Changing a nanobody against a Xylella phage tail assembly protein

The target is a phage tail assembly protein from Xylella fastidiosa.

Target sequence: MTGPTTDTPYLREAEGGVRITFASPVSINGTTVNELWMREPTAGDMKRSFALPGNEGERELRIFSNLLEVAPEALETFSLRNYKRLQEAFLIFIE

Starting nanobody, numbered sequentially along the chain: DVQLVESGGGLVQPGGSLRLSCAASGFTDIVLIMGWFRQAPGKEREFIGAIIVSTGVTFYAVSVKGRFTISRDNSKNTLYLQMNSLRPEDTAVYYCAAEAVSRRTYPTEMYWGQGTLVTVSS

The predicted pose of the binder on its target:
């Protein structure tokens, strides 16, 4: 099950992934951006996440870091509102 | 309530075989992956192998490939681990684990059983 819904206008399918528009700008490597693109996870991504140690939060940051190509430390600085948009984007691919 | 209950552990001689079961219940949303981990005394928990529920594709840690086989009975919602050619190094508590959609704090969550002890000793 993929694609944005009317409840999540800030999520848009694009180029085999999901483009996420943030509620406020985020900082990536010193550059401020208003959106990121999350690629669709593969079976290999899920295999790696399942096999590696760590709690759910650590696993999630690793997954998002890989799918967005953004360091986990940068993701840790997102507002809760912006971070939730990453979680909602991921759900498009696995529901 | 989500539950994973392992059974089938015990004492077996080197070279022997054992089959572990993991009964899964209480999942209200999609289960993505089920698998097995083990933890020997004084060591970190080690991934053994898993099955992707939707496709049936299995994958294994190098240490057990060719000796262990994972299968799943969809009708009983039960995961199996067939362990052959057992070695003393396989002695550990074996844990069943599942990753499923949760829609709570995280989009997915890992669920764990309480473990079943396997001892390989002459």
């Amino acid at each position: 099950m993929t694609g944005p819904t009317t409840d999540t206008p800030y999520l848009r399918e694009a180029e085999g992934g999901v483009r996420i528009t943030f509620a406020s700008p985020v900082s990536i490597n010193g550059t401020t951006v208003n959106e990121l693109w999350m690629r669709e996870p593969t079976a290999g991504d899920m295999k790696r996440s399942f096999a590696l140690p760590g709690n759910e939060g650590e696993r999630e940051l690793r997954i998002f870091s890989n799918l967005l190509e953004v360091a986990p430390e940068a993701l840790e600085t997102f507002s809760l509102r912006n971070y939730k948009r990453l979680q909602e984007a991921f759900l498009i691919f696995i529901e | 309530d989500v539950q994973l209950v392992e059974s089938g552990g015990g004492l077996v001689q080197p070279g022997g075989s054992l089959r572990l079961s993991c009964a899964a219940s209480g999942f209200t949303d999609i289960v993505l992956i089920m698998g097995w981990f083990r933890q020997a005394p004084g060591k970190e928990r080690e991934f053994i192998g898993a099955i992707i529920v939707s496709t049936g594709v299995t994958f294994y840690a190098v240490s057990v490939k060719g000796r262990f086989t994972i299968s799943r009975d969809n009708s009983k919602n039960t995961l199996y681990l067939q362990m052959n050619s057992l070695r003393p190094e396989d002695t550990a508590v074996y844990y069943c684990a599942a990753e499923a959609v949760s829609r709570r704090t995280y989009p997915t969550e890992m669920y764990w059983g309480q473990g079943t002890l396997v001892t390989v000793s002459s």

All structures and binding effects here come from computation, not from measurement.

The first mutant puts glutamate in place of Met110, in the nanobody's CDR3, and is predicted to destabilize the complex severely. Methionine lies against target Phe50 and Arg59, while its backbone hydrogen-bonds to target Glu56. Glutamate might seem a good partner for the arginine, but it would also bring a charge beside an aromatic ring, where shedding water is probably costly. The mutant cannot be placed reliably on the target, so this remains an inference. The starting design stays as the parent sequence, the best so far and the base for the next change.

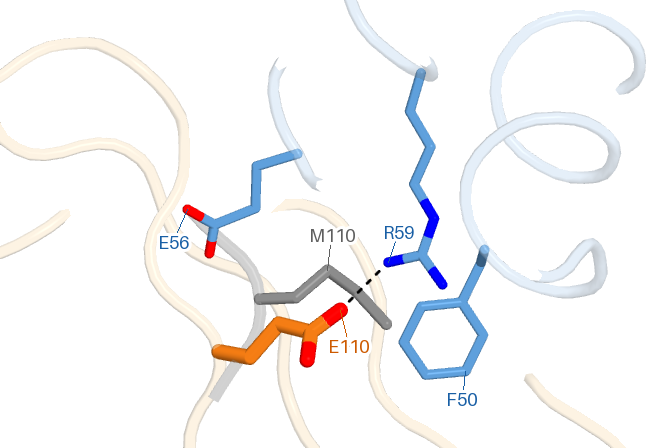
Glutamate in place of Met110, with the old side chain gray, the new one orange, and target Phe50, Glu56 and Arg59 blue. Throughout, dashed lines are the polar contacts of just the one model drawn; the text follows the consensus of the predictions, so the two can differ.

With leucine in place of Tyr106 in CDR3, the nanobody ranks lower. The tyrosine rests on target Glu56 and Gly57, and the mutant has no dependable binding geometry. Glycine leaves the backbone exposed, and in this arrangement of the loop a flat ring may cover it better than a branched side chain does.

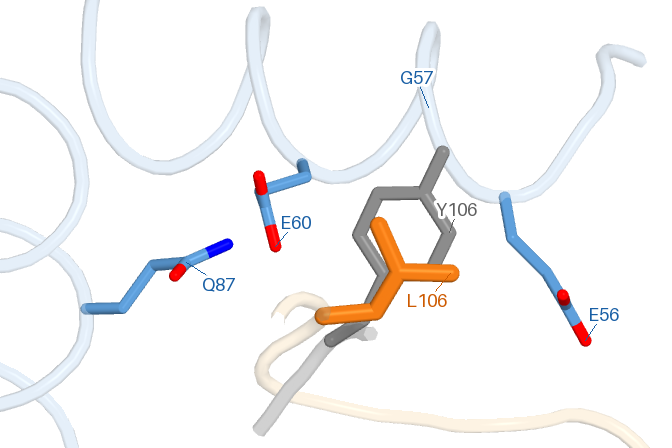
Leucine in place of Tyr106, near target Glu56, Gly57, Glu60 and Gln87.

The next mutant combines leucine in place of Ile33 in CDR1 with leucine in place of Tyr106, and is expected to be a weaker binder. In the parent sequence, Ile33 touches target Met46 and Phe50, and Tyr106 covers target Glu56 and Gly57. Where the leucines would settle is uncertain. Since the change at 106 ranks lower by itself, the pair says little about position 33.

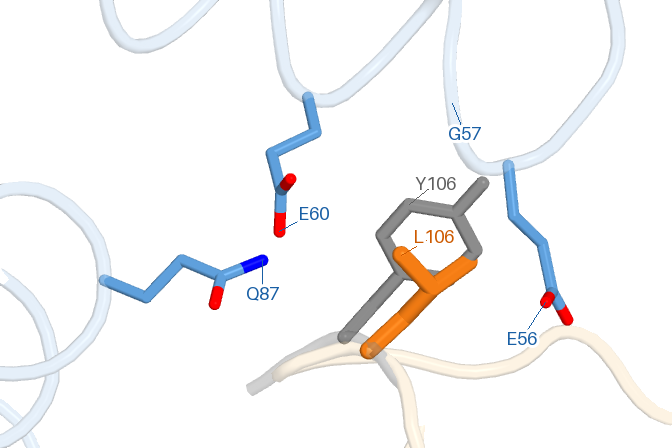
Leucine in place of Tyr106 in the double mutant, with target Glu56, Gly57, Glu60 and Gln87.

Tryptophan in place of Tyr106 is predicted to be damaging. It keeps an aromatic ring where tyrosine meets target Glu56 and Gly57, yet yields no trustworthy model of the complex. Aromatic character alone seems insufficient, perhaps because the ring's size or the tyrosine hydroxyl also matters in this setting.

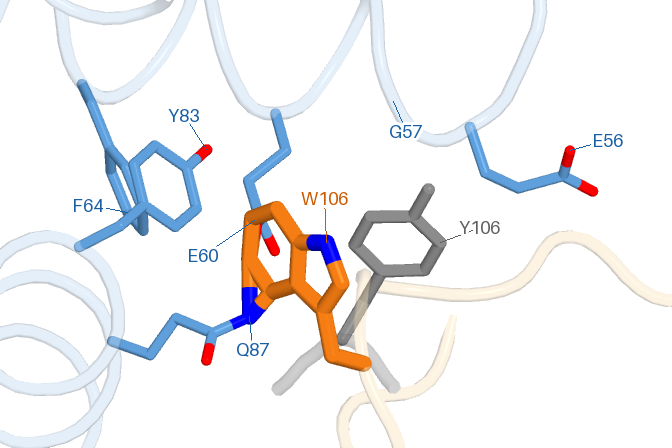
Tryptophan in place of Tyr106, among target Glu56, Gly57, Glu60, Phe64, Tyr83 and Gln87.

Glutamine in place of Ile33, together with methionine in place of Ala98 in CDR3, is expected to hurt. Ile33 offers a nonpolar surface to target Met46 and Phe50, while Ala98 only grazes that phenylalanine. The new contacts are unresolved. A polar amide may suit this patch poorly, or methionine may crowd it, and the two effects cannot be separated.

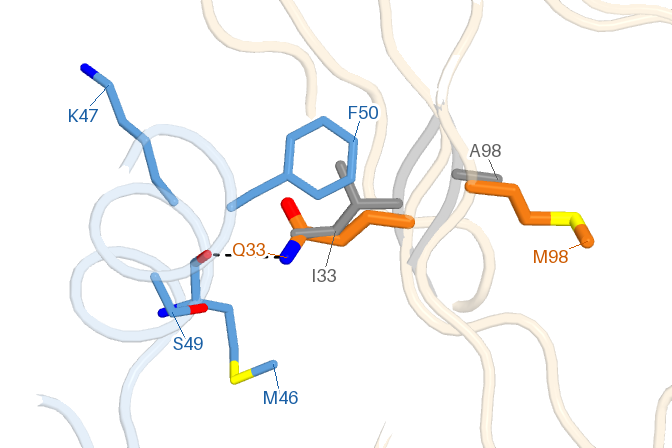
Glutamine in place of Ile33 and methionine in place of Ala98, with target Met46, Lys47, Ser49 and Phe50.

A mutant with methionine in place of Arg103 in CDR3 ranks lower than the parent sequence. The arginine forms a salt bridge with target Glu95. Methionine is also long and flexible but has no charge, so loss of that pairing is a likely cause, although the mutant's position on the target is unclear.

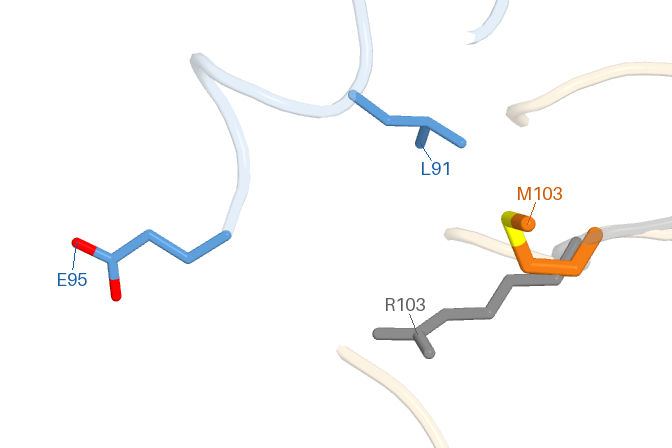
Methionine in place of Arg103, beside target Leu91 and Glu95.

In CDR2, tryptophan in place of Ala50 and aspartate in place of Phe59 are together predicted to destabilize the complex. The small alanine sits against target Phe50, and the nanobody's Phe59 lies along target Lys47. No reliable structure shows whether aspartate could pair with that lysine. Tryptophan may be too bulky, the lost ring may be missed, or both.

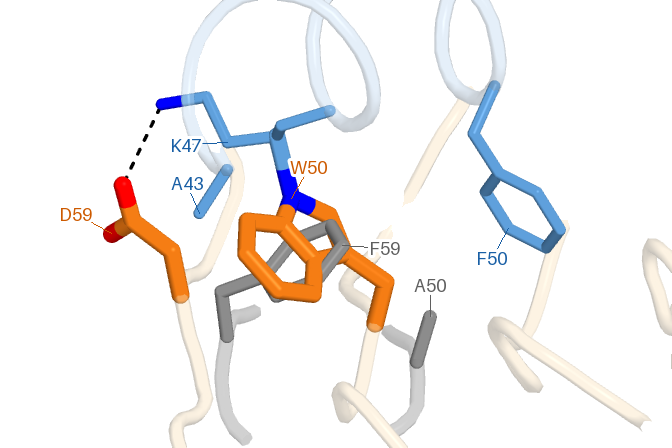
Tryptophan in place of Ala50 and aspartate in place of Phe59, with target Ala43, Lys47 and Phe50.

Glutamine in place of Phe59, as a single change, is expected to give a weaker binder. It removes the ring that meets target Lys47, and its own contacts cannot be assigned. Lysine has a long hydrocarbon stem beneath its charge, and a preference of that stem for a nonpolar neighbor would fit both the glutamine and the aspartate mutants.

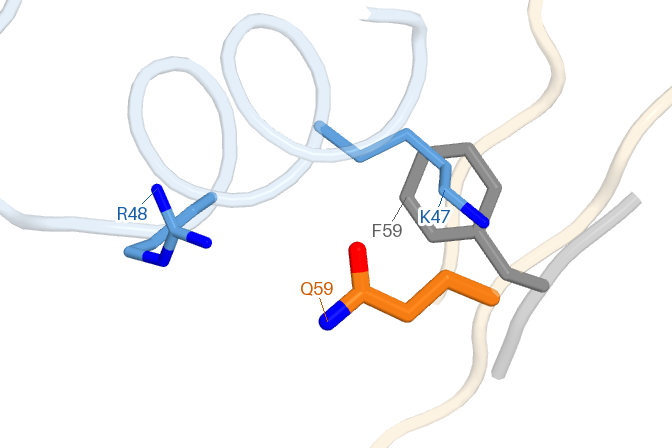
Glutamine in place of Phe59, near target Lys47 and Arg48.

Leucine in place of Gly35, at the end of CDR1, is predicted to be highly damaging. Glycine makes only glancing contact with target Phe50, and the leucine mutant finds no convincing fit. What looks like a gap to fill may be room that the target's ring, or the nanobody's own fold, requires.

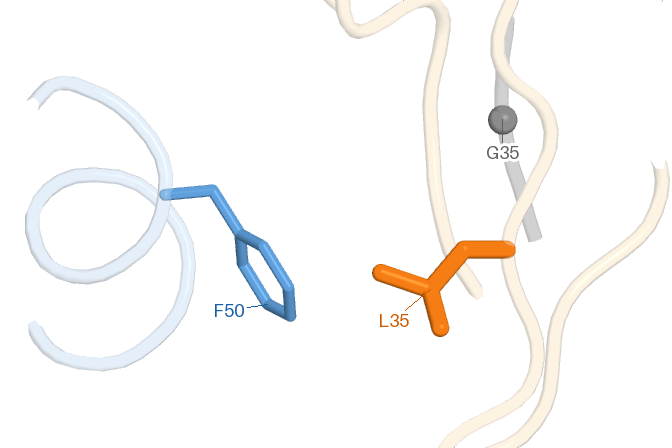
Leucine in place of Gly35, next to target Phe50.

Putting phenylalanine in place of the nanobody's Ala50 makes the design rank far lower. Alanine directly touches target Phe50, and with the larger side chain the complex is no longer well defined. As with the earlier tryptophan, the likely trouble is that a big ring takes up space the target's phenylalanine needs.

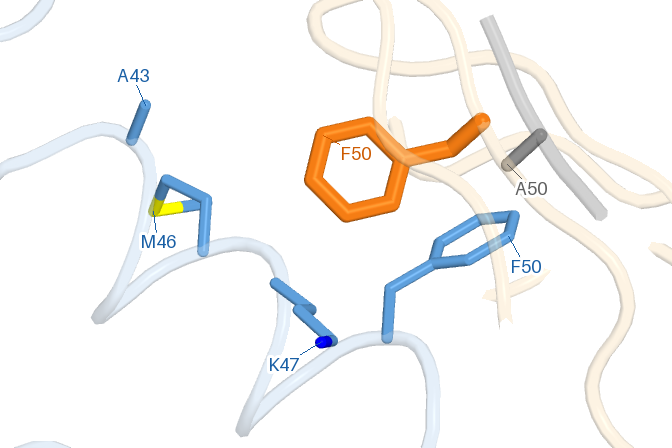
Phenylalanine in place of nanobody Ala50, facing target Ala43, Met46, Lys47 and Phe50.

Lysine in place of Tyr106 is expected to hurt. A positive charge could in principle complement target Glu56, which the tyrosine touches along with Gly57, but no credible bound structure emerges. Leucine, tryptophan and lysine all fall short here, suggesting that tyrosine's shape suits the loop as it currently lies.

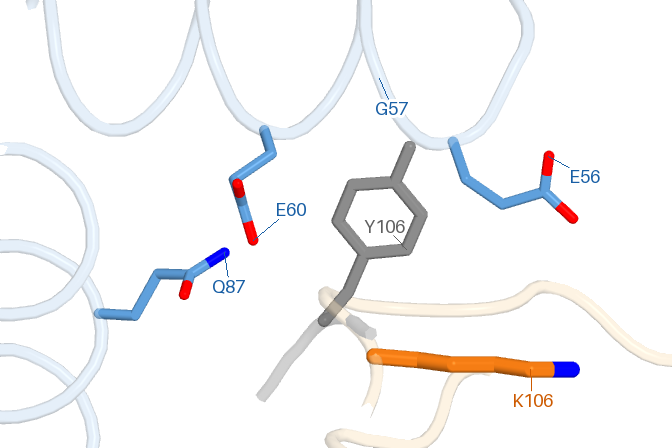
Lysine in place of Tyr106, with target Glu56, Gly57, Glu60 and Gln87.

Phenylalanine in place of Ile33 is predicted to destabilize the complex. Isoleucine fits against target Met46 and Phe50, whereas the placement of the mutant is uncertain. Both side chains are hydrophobic, so the ring's size or shape is the more plausible problem. The parent sequence is still the starting design.

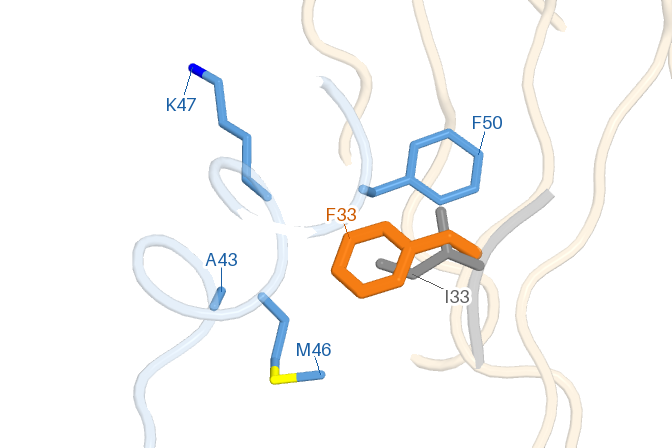
Phenylalanine in place of Ile33, near target Ala43, Met46, Lys47 and Phe50.

Arginine in place of Pro107 in CDR3 is predicted to be advantageous. Proline lies against target Gln87, Phe90 and Leu91, while arginine merely brushes target Glu60 and Gln87, so its own contacts do not explain the gain. Its surroundings shift, however. Nanobody Tyr106 leaves target Glu56 and Gly57 for target Lys84, and nanobody Thr105 loses its backbone hydrogen bond to target Gln87. The nanobody's Ala97 now reaches target Phe50, and its Glu99 hydrogen-bonds to target Ser49. Proline restricts the backbone, so removing it may let CDR3 settle in a more favorable arrangement. This mutant becomes the parent sequence.

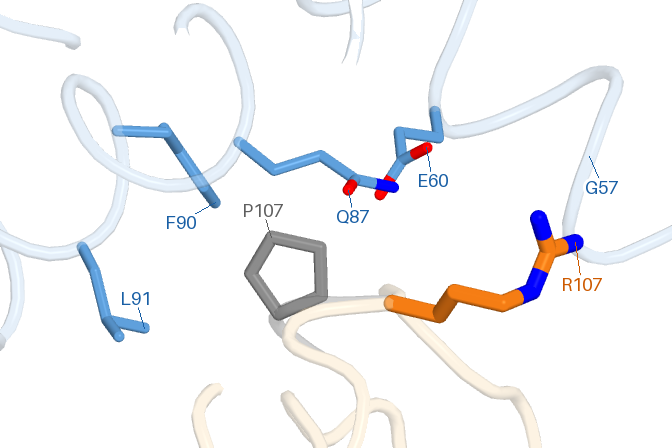
Arginine in place of Pro107, with target Gly57, Glu60, Gln87, Phe90 and Leu91.

One residue along, isoleucine in place of Thr108 is predicted to stabilize the complex. Threonine touches target Glu60 and hydrogen-bonds to it through both backbone and side chain. Isoleucine gives up the side-chain bond, keeps the rest, and extends to target Ile63, Phe64 and Phe90. Covering this hydrophobic patch probably outweighs the lost hydroxyl. Elsewhere, nanobody Glu99 gains packing and a salt bridge with target Arg59, while Ala97 parts from target Phe50 and Met110 loses its backbone bond to target Glu56. The change is carried forward.

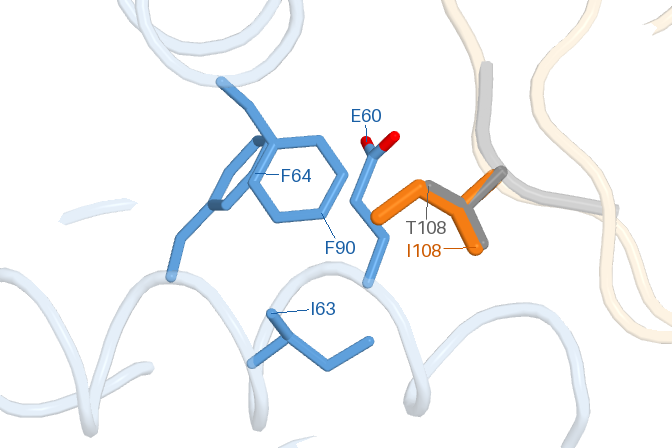
Isoleucine in place of Thr108, among target Glu60, Ile63, Phe64 and Phe90.

A mutant with leucine in place of Ile52 in CDR2 and leucine in place of Tyr106 ranks higher. Leu52 keeps isoleucine's contact with target Ala43 and adds target Met46, which nanobody Ile33 ceases to touch. Tyr106 by now lies along target Lys84, Gln87, Glu88 and Leu91, and leucine retains all but Glu88. Nanobody Phe59 also gains target Ala43, and Ala97 returns to target Phe50.

Neither change can be credited alone. Still, leucine at 106 ranks lower in the starting design and is accommodated here, plausibly because the position now faces a different part of the target. Both leucines join the parent sequence.

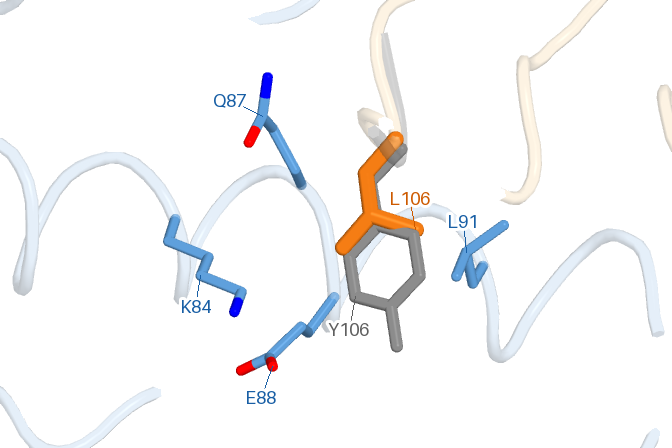
Leucine in place of Tyr106, alongside target Lys84, Gln87, Glu88 and Leu91.

Leucine in place of Ile33, this time alone, is predicted to be tolerated, ranking about level with the parent sequence. It keeps the contact with target Phe50 and picks up target Met46, but nanobody Leu52 loses that methionine in turn. The two positions appear to trade a contact with little net effect, and Ile33 stays.

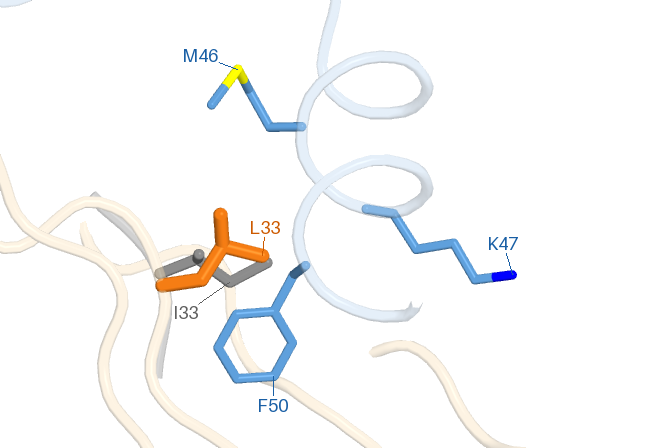
Leucine in place of Ile33, with target Met46, Lys47 and Phe50.

With methionine in place of Glu99 and leucine in place of Glu109, both in CDR3, the nanobody is expected to be a stronger binder. Glu99 has a hydrogen bond to target Ser49 and a salt bridge to target Arg59. Methionine forfeits both, but still lies against target Phe50 and Arg59 and adds packing with Ser49 and Ile63. Glu109 has no lasting partner on the target, whereas Leu109 rests on target Glu56. Nanobody Met110 regains its backbone bond to that glutamate, and framework Phe47 reaches target Lys47.

Better nonpolar packing may contribute, as may less negative charge near target Glu56 and Glu60, though the share of each change is unknown. Both are kept in the parent sequence.

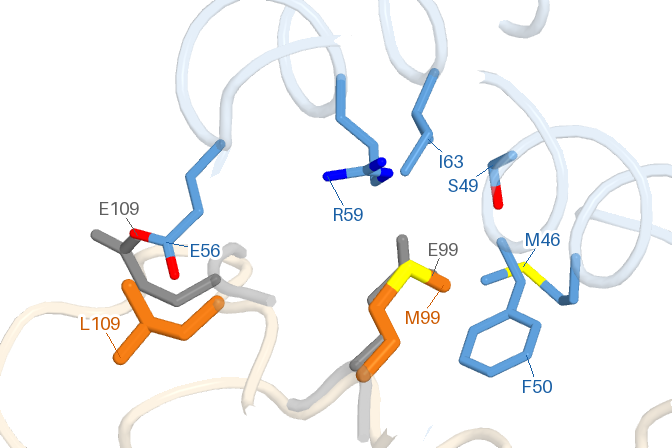
Methionine in place of Glu99 and leucine in place of Glu109, with target Ser49, Phe50, Glu56, Arg59 and Ile63.

Tryptophan in place of Leu52 ranks lower. It touches target Ala43 and Met46 just as leucine does, and nanobody Ile33 even recovers its contact with Met46. The contacts do not account for the drop, though the bulky ring may fit with some strain. Leu52 is retained.

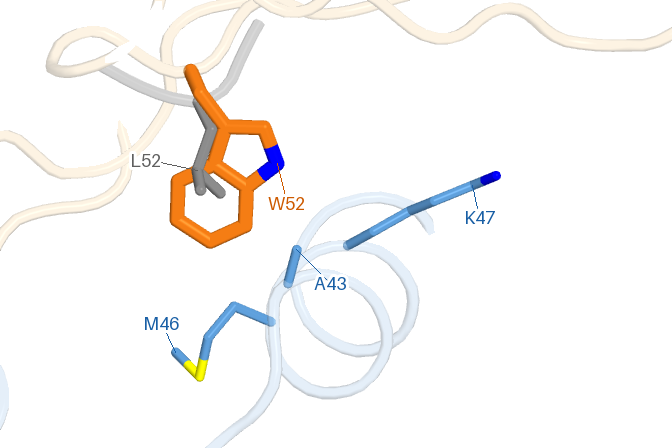
Tryptophan in place of Leu52, near target Ala43, Met46 and Lys47.

The best design overall carries leucine in place of Ile52, methionine in place of Glu99, leucine in place of Tyr106, arginine in place of Pro107, isoleucine in place of Thr108 and leucine in place of Glu109. It is expected to be a much stronger binder than the starting nanobody, and its interface is modelled with confidence.

Final sequence: DVQLVESGGGLVQPGGSLRLSCAASGFTDIVLIMGWFRQAPGKEREFIGAILVSTGVTFYAVSVKGRFTISRDNSKNTLYLQMNSLRPEDTAVYYCAAMAVSRRTLRILMYWGQGTLVTVSS

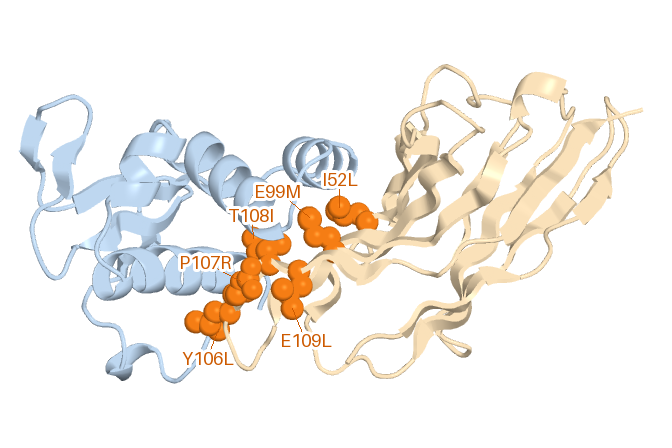
The whole final complex, with the target pale blue, the nanobody pale orange and the side chains that differ from the start as orange spheres.

Against this target, the predictions favor a largely nonpolar surface built around target Phe50. Nanobody Ile33, Phe37, Phe47, Ala50, Ala97, Met99 and Met110 all meet that ring. They favor keeping Gly35 and Ala50 small, with isoleucine or leucine at 33. Beside this pocket, a medium aliphatic side chain at nanobody position 52 and an aromatic one at 59 cover target Ala43, Met46 and Lys47.

In CDR3, the predictions favor arginine over proline at 107, probably for the sake of loop shape, and a hydrophobic isoleucine at 108 to reach target Ile63, Phe64 and Phe90. In that setting, nanobody Leu106 ends up against target Gln87 and Glu88, and Leu109 against target Glu56. Nanobody Ile30, Leu32 and Val101 supply aliphatic cover for target Ile94. The polar links that remain are the salt bridge from Arg103 to target Glu95 and the backbone hydrogen bonds from positions 108 and 110 to target Glu60 and Glu56, respectively.

The predictions weigh most heavily against a negative charge at nanobody position 110 and against bulk at 35 or 50. They also disfavor large rings at 33 or 52, a polar replacement for Phe59, and loss of the positive charge at 103.